Reading an antibody interface with an SRPBCC domain

The target is an SRPBCC domain-containing protein from an Acidimicrobiales bacterium, possibly one domain of a longer chain. Its site combines a loop-rich stretch, a neighbouring helix and nearby strand residues. The binder is an antibody Fv.

Target sequence: MFDHPPVRTFRIFVDRINEWWDQRLHPEARTVLEAAPGGDFKQLWSSGGAFLATVAQVDAPYRLRLVGPLAIARPAHSVVEITFEPTPDGQGTVLVLHHECIGAVSPDTGATYERSWQDLIGRAFADRLRAG

Starting binder: VH: EVQLVESGGGLVQPGGSLRLSCAASGFTDNNAWTNWVRQAPGKGLEWVANINDGGSDKYYVDSVRGRFTISRDNAKNSLYLQMNSLRAEDTAVYYCARTSVGGFFGVTFNLAYWGQGTLVTVSS VL: DIQMTQSPSTLSASVGDRVTITCRASQSIFRFLAWYQQKPRKAPKLLIYKASTLQSGVPSRFSGSGSGTEFTLTISSLQPDDFATYYCQQVDKIPFTFGGGTKVEIK

Folding the sequences together gives this model.
Amino acid sequence: MFDHPPVRTFRIFVDRINEWWDQRLHPEARTVLEAAPGGDFKQLWSSGGAFLATVAQVDAPYRLRLVGPLAIARPAHSVVEITFEPTPDGQGTVLVLHHECIGAVSPDTGATYERSWQDLIGRAFADRLRAG
Amino acid sequence: EVQLVESGGGLVQPGGSLRLSCAASGFTDNNAWTNWVRQAPGKGLEWVANINDGGSDKYYVDSVRGRFTISRDNAKNSLYLQMNSLRAEDTAVYYCARTSVGGFFGVTFNLAYWGQGTLVTVSS
Amino acid sequence: DIQMTQSPSTLSASVGDRVTITCRASQSIFRFLAWYQQKPRKAPKLLIYKASTLQSGVPSRFSGSGSGTEFTLTISSLQPDDFATYYCQQVDKIPFTFGGGTKVEIK
Repeated sequence: MFDHPPVRTFRIFVDRINEWWDQRLHPEARTVLEAAPGGDFKQLWSSGGAFLATVAQVDAPYRLRLVGPLAIARPAHSVVEITFEPTPDGQGTVLVLHHECIGAVSPDTGATYERSWQDLIGRAFADRLRAG
Repeated sequence: EVQLVESGGGLVQPGGSLRLSCAASGFTDNNAWTNWVRQAPGKGLEWVANINDGGSDKYYVDSVRGRFTISRDNAKNSLYLQMNSLRAEDTAVYYCARTSVGGFFGVTFNLAYWGQGTLVTVSS
Repeated sequence: DIQMTQSPSTLSASVGDRVTITCRASQSIFRFLAWYQQKPRKAPKLLIYKASTLQSGVPSRFSGSGSGTEFTLTISSLQPDDFATYYCQQVDKIPFTFGGGTKVEIK
């Protein structure tokens, strides 16, 4: 639950992703999200980068769907559905994230992704949104 | 309870060598970057080097490149800094410092855990 | 290298005062900035990371703000335990440079 309407919440999520996405695979990594069908979700640095997902669908400001490996180095595929639902008074947003992963995964994989999402969304994004 | 404990500091002449060690305990996995940060007496902090959990990626500040080597032994949960061709300006307390345990997408690179430091004095 | 400039170098304040410390980067570091507290003869302690996120266990009187090149650390009501030197550090690009420090002295 966030104290801004979906348009602002979505815009900060997408347009300011490098300001709040604080898990980086490389000390100089930049996080990039191009919120358009076929757009990239990736980390880049001067000597290389890591592909995380492709944007499969975007219905701004309400929905973003990502498909890809999400940093798993084994044969695996994820779908992440993110929705930005208005609160009843229209002044807030409920962010719902649903993540499904198939392939070369362990029973631990789901719990580890959930902790990463809780830290990224529940802490890092929340703190960025509060800061303005 | 997590701990980082440095050792190996001491007095050495210019041009000499010294090896610092950092023993880590209480961490549930090693998916983190470990760093050396130094502080000359009465001065501010200076980042020196870091190394990833696998030991394959190492970075140094320019003033020590070619003279210092960071390494790790994951079987011993230990980090090392080999310091060669020491100079008077290398005199400092050397801290071992570590990021938080990373997630699937990496680490935050800020230094969440610090050791007590070990003093290196380079003097004739 | 990204140069980090802290101001003031030394600050004197009374218990209960609002204290603000500024850190400026020579180029944009987005929000990849951390604040540390260091007491005499002790290791630094992480207070704030990613410019504004409070580390677990740090009192809520500490807050951080800023993005790009200008950042502030604020202590809303200074306590006796807050006598220390404060450092900012950018973690955007290697080498991860620190500011010069701000010594907070309590009258």

All structures and outcomes here come from computation, and none from experiment. Numbering runs sequentially along each chain, and residues without a heavy-chain or light-chain label belong to the target.

At the start, heavy-chain F105 in CDR-H3 sits in a largely hydrophobic pocket formed by W21, L52, L70, Y113, S116, W117 and L120. Rings from both antibody chains surround P27, and the light-chain loops meet charged residues such as E19, D22 and R30. Each candidate is made from, and compared with, the best design so far.

Heavy-chain G106D and T108F, both in CDR-H3, are predicted to diminish binding. The glycine only brushes Q23, R24 and L25, whereas aspartate packs against Q23 and hydrogen-bonds to the R24 backbone. However, phenylalanine gives up the threonine's contact with D22, and heavy-chain F105 loses backbone bonds to L25 and Q43. The new contacts may come at the cost of the loop's fit.

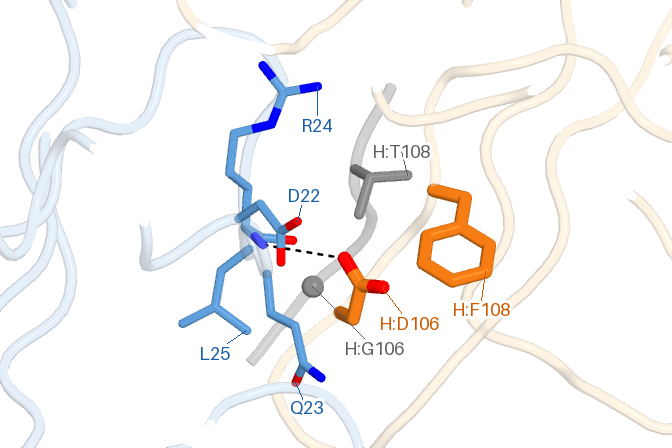
Heavy-chain G106D and T108F beside D22, Q23, R24 and L25, with old side chains gray, new ones orange and target residues blue. These views use one predicted model apiece and draw its polar contacts as dashes; a bond that most other predictions lack is treated as absent in the text.

Light-chain F30L in CDR-L1 and D92E in CDR-L3 leave computed binding about the same. Leucine rests on E19 instead of R30, and the longer acid trades the R30 salt bridge for a backbone hydrogen bond to R24. Light-chain R31 also leaves the like-charged R128, so gains and losses may cancel.

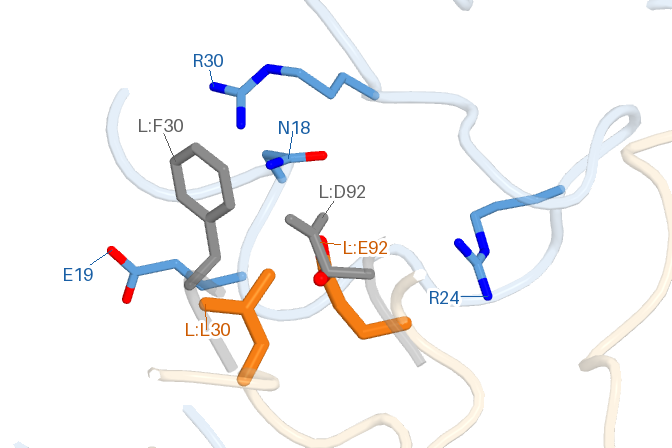
Light-chain F30L and D92E with N18, E19, R24 and R30.

With heavy-chain G106S and light-chain V91D, computed binding goes down sharply. The CDR-L3 valine originally bonds to R24 through its backbone, but this candidate yields no reliable pose, so contacts cannot explain the result. Crowding at the glycine site or a partly buried charge are possible causes.

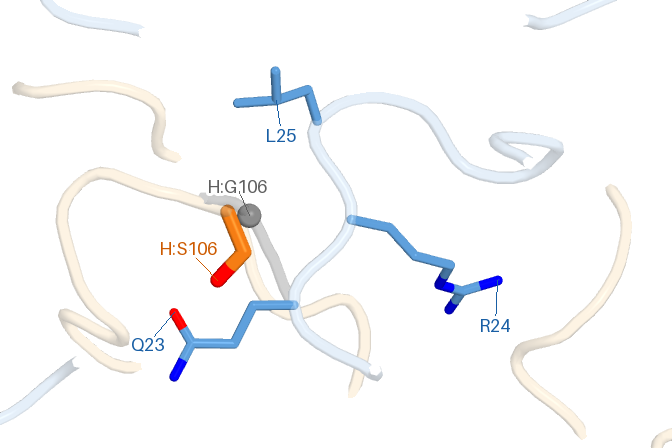
Heavy-chain G106S with Q23, R24 and L25.

Heavy-chain F105Y and G106V give a candidate that is far inferior by the score. Valine packs along Q23, R24 and L25, but tyrosine abandons the pocket and its backbone bonds, touching I72 instead. Either the added hydroxyl or the branched neighbour could dislodge the ring.

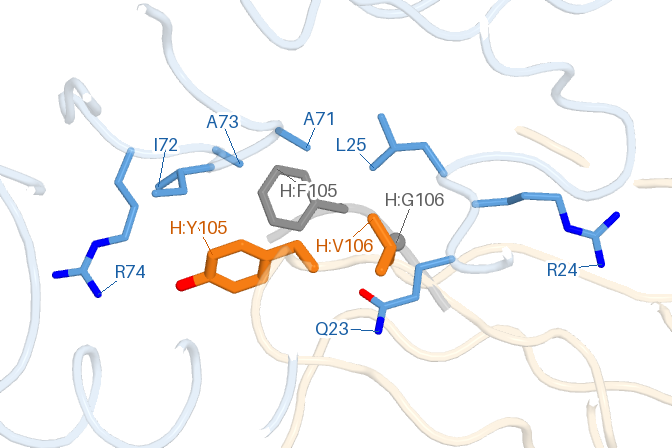
Heavy-chain F105Y and G106V near Q23, R24, L25 and I72, with the old binder laid onto the new pose.

Heavy-chain F104P in CDR-H3 and light-chain F96W in CDR-L3 are predicted to boost binding. Proline gives up the phenylalanine's T109 contact and backbone bond to S116, but packs against T112, Y113 and S116. Tryptophan keeps the P27 contact with a broader ring. A stiffer loop or better coverage of P27 could be responsible. Both mutations are carried forward.

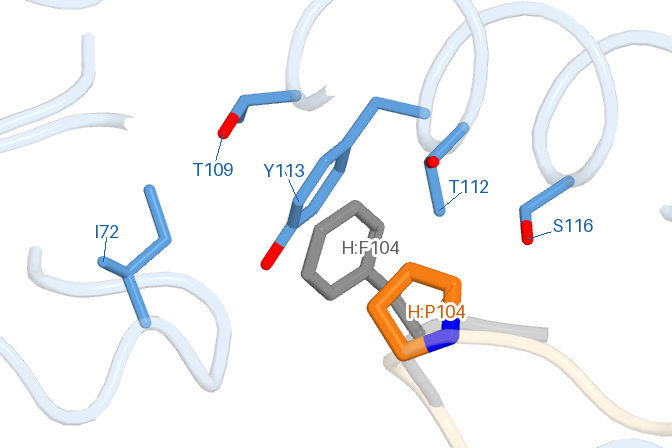
Heavy-chain F104P with T109, T112, Y113 and S116.

The candidate with heavy-chain G106H and T108A is expected to be a much weaker binder. Histidine packs on Q23, alanine loses the threonine's hold on D22, and heavy-chain F105 again loses its bond to Q43. Light-chain K50 gains a salt bridge to D22, which apparently cannot make up for the disturbance to CDR-H3.

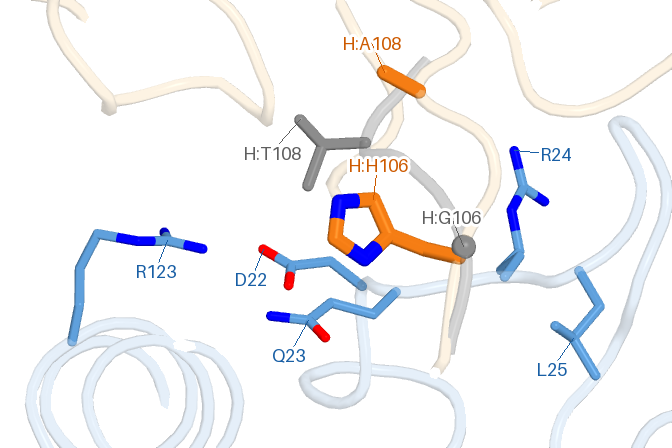
Heavy-chain G106H and T108A with D22, Q23, R24 and L25.

Heavy-chain W33Y in CDR-H1 and F109Y in CDR-H3 make little difference to the score. The first tyrosine still covers P27. The second retains packing on R24, H26 and P27 and adds a hydrogen bond to the R24 backbone. This patch seems to accept one aromatic ring in place of another.

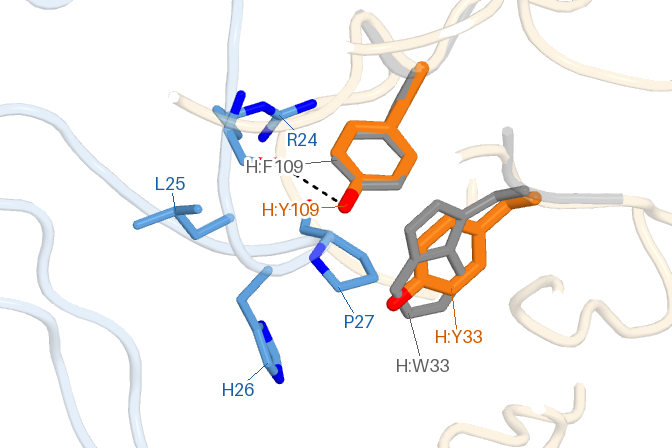
Heavy-chain W33Y and F109Y with R24, H26 and P27.

Computed binding falls steeply with heavy-chain W33M and F105Y. Methionine still touches P27, and this time tyrosine keeps the phenylalanine's pocket contacts, while light-chain I94 loses packing on E28. Such small shifts do not explain so large a drop. Burying a hydroxyl may be costly, as may removing a ring beside P27.

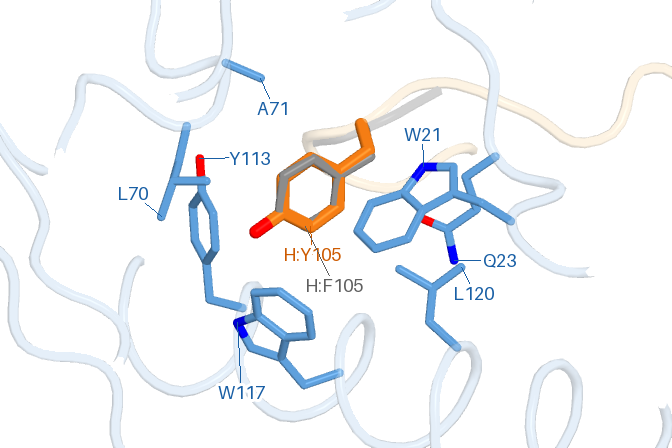
Heavy-chain F105Y among W21, L70, Y113, W117 and L120.

Heavy-chain G103H and P104L, in CDR-H3, are inferior by the score. Histidine reaches Q23 and D119, where glycine only grazes S116. Leucine keeps T112 and Y113 and replaces the proline's packing on S116 with a backbone bond, but heavy-chain F105 loses its Q43 bond. The glycine-proline pair may shape the approach to the pocket better.

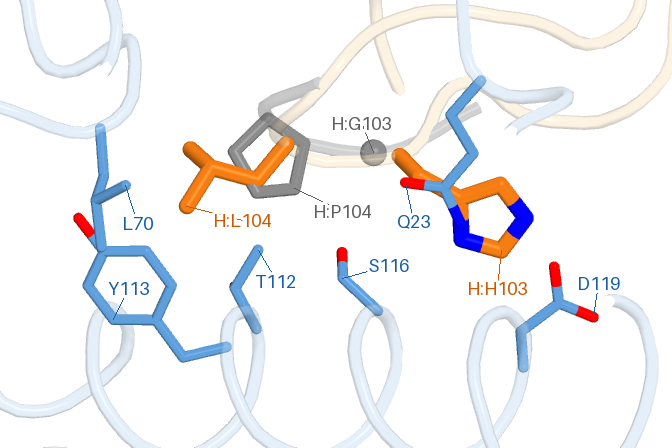
Heavy-chain G103H and P104L with Q23, T112, Y113, S116 and D119.

Computed binding goes up with light-chain F32R in CDR-L1 and K50V in CDR-L2. Arginine keeps the packing on R24 and turns the N18 contact into hydrogen bonds with its side chain and backbone, although it lies near the positive R24 and R30. Valine drops the lysine's bonds to the backbone of E19, W20 and W21, retaining only packing on D22. Light-chain R31 moves from R128 toward R123 and forms a salt bridge with D22, while light-chain T53 hydrogen-bonds to R123. The benefit may lie in this rearranged polar network, and both mutations join the best design so far.

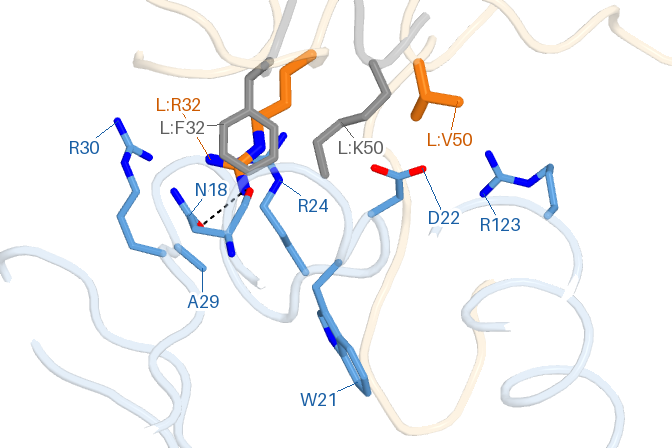
Light-chain F32R and K50V with N18, W21, D22, R24, R30 and R123.

Light-chain F30Y and D92E leave predicted binding essentially unchanged. Tyrosine keeps E19 but loses R30, and glutamate forfeits the R30 salt bridge. Light-chain R31 loses its bridge to D22, yet both CDR-L1 arginines move clear of a like charge, perhaps offsetting the losses.

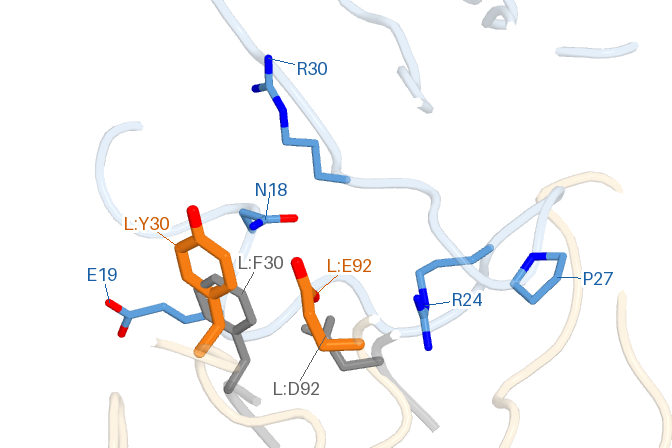
Light-chain F30Y and D92E with E19, R24 and R30.

Heavy-chain F105S and light-chain F30L are expected to make a weaker binder. Serine hydrogen-bonds to W21 and Q23 but leaves most of the pocket wall untouched, and heavy-chain P104 shifts toward L70 and W117. Leucine moves from E19 and R30 to N18. Since light-chain F30L appeared earlier in a neutral pair, the lost pocket ring is the likelier cause.

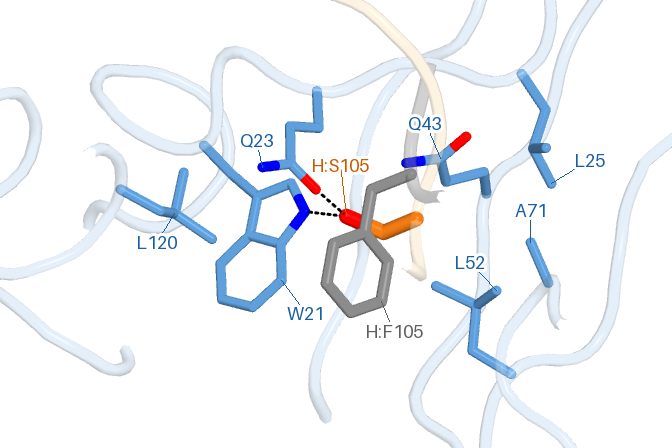
Heavy-chain F105S with W21, Q23, Q43, L52 and L120.

With heavy-chain G54D and light-chain F30Y, the score holds roughly level. Neither glycine nor aspartate at this CDR-H2 position makes lasting contact with the target. Tyrosine retains E19 and R30 and adds N18, suggesting that extra contact at this edge matters little.

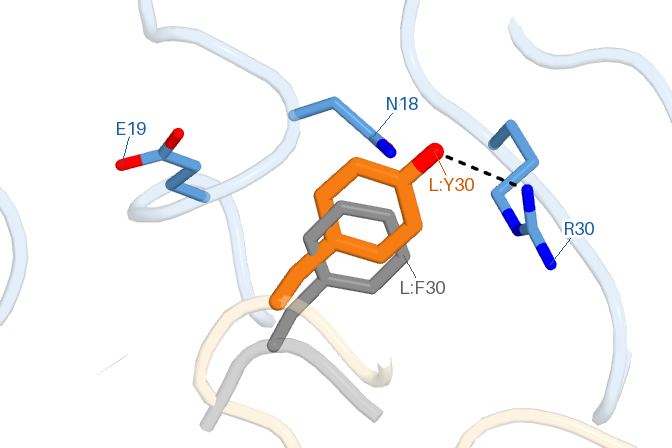
Light-chain F30Y with N18, E19 and R30.

Heavy-chain F109D and light-chain V91E are predicted to diminish binding. Aspartate forms a salt bridge with R24 but gives up the ring's packing on H26 and P27, while glutamate keeps the valine's backbone bond to R24. The light-chain bonds to D22 and R123 also disappear. Pairing charges with R24 does not seem to repay these losses.

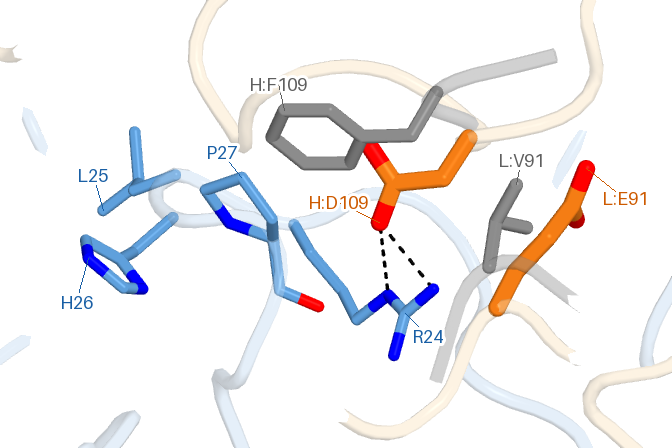
Heavy-chain F109D and light-chain V91E with R24, H26 and P27.

For heavy-chain T108Y and light-chain W96Y, computed binding stays about where it is. The heavy-chain tyrosine keeps D22, reaches Q23 and hydrogen-bonds to D119. The light-chain tyrosine still packs on P27 and adds a bond to its backbone. Such bonds may merely replace bonds to water.

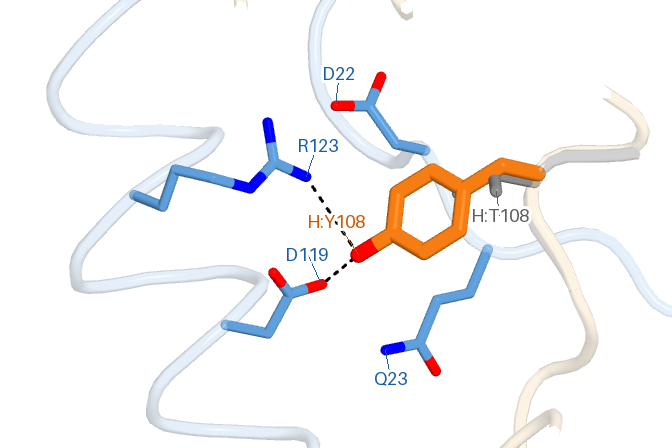
Heavy-chain T108Y with D22, Q23 and D119.

Heavy-chain W33Y and light-chain V50H yield a comparable score. Tyrosine again preserves the P27 contact, and histidine adds W20 to the valine's contact with D22. Light-chain R32 gains a bond to the A29 backbone, but light-chain R31 loses its salt bridge and heavy-chain F105 its backbone bond to R24, plausibly an even exchange.

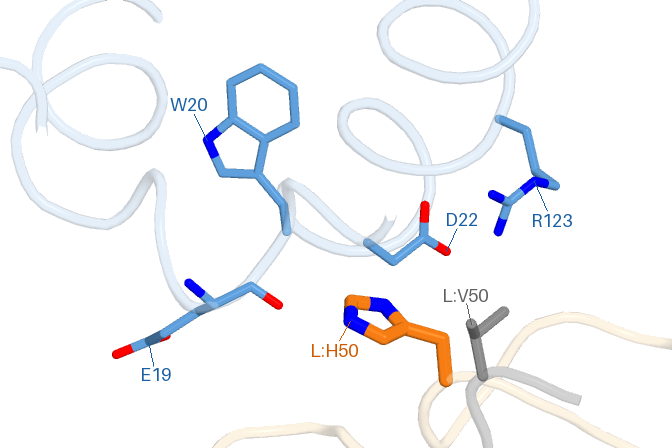
Light-chain V50H with E19, W20, D22 and R123.

Heavy-chain G103N and G106F are predicted to diminish binding greatly. Asparagine hydrogen-bonds to the previously grazed S116, and phenylalanine spreads over Q23, L25, L52 and A71. Heavy-chain F105 shifts toward A71 and I72, losing W21 and its backbone bond to R24. The added ring appears to compete with it for space.

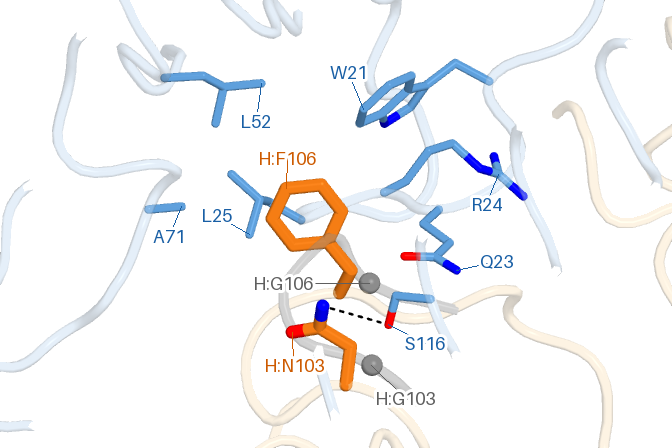
Heavy-chain G103N and G106F with Q23, L25, L52, A71 and S116.

The best design overall carries heavy-chain F104P and light-chain F32R, K50V and F96W. It is far superior to the start by the score, and its interface is modelled with confidence. These mutations arrive in pairs, so their individual contributions remain unknown.

Final binder: VH: EVQLVESGGGLVQPGGSLRLSCAASGFTDNNAWTNWVRQAPGKGLEWVANINDGGSDKYYVDSVRGRFTISRDNAKNSLYLQMNSLRAEDTAVYYCARTSVGGPFGVTFNLAYWGQGTLVTVSS VL: DIQMTQSPSTLSASVGDRVTITCRASQSIFRRLAWYQQKPRKAPKLLIYVASTLQSGVPSRFSGSGSGTEFTLTISSLQPDDFATYYCQQVDKIPWTFGGGTKVEIK

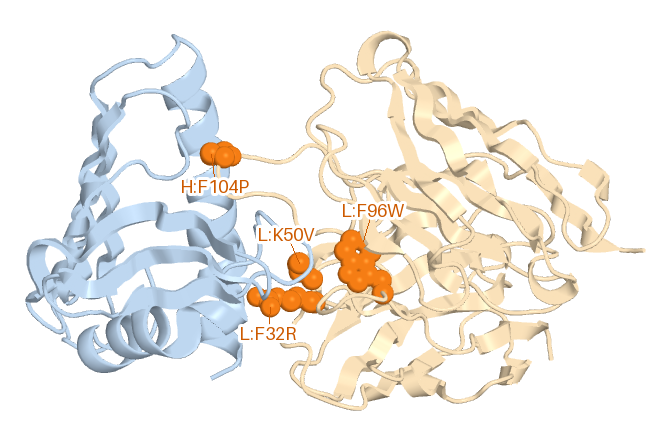
The final complex, with the target pale blue, the binder pale orange and side chains that differ from the start as orange spheres.

The predictions favor a CDR-H3 that seats heavy-chain F105 in the hydrophobic pocket, with backbone bonds to R24, L25 and Q43. Heavy-chain P104 suits the helix beside it, and glycines are preferred at heavy-chain positions 103 and 106. Around P27 they favor aromatic rings at heavy-chain positions 33 and 109 and light-chain position 96, with tyrosine tolerated. On the polar side they favor light-chain R32 bonding to N18, together with a small, uncharged light-chain V50 and light-chain R31 paired with D22. Light-chain position 30 is forgiving.

They argue most consistently against replacing heavy-chain G106, since every candidate that does so has weaker predicted binding, although always alongside a second mutation. Tyrosine or serine in the pocket, and acids at heavy-chain position 109 or light-chain position 91, are also disfavored in the combinations tried. Added hydrogen bonds and salt bridges appear to be a poor exchange for the pocket ring's fit or the packing on P27.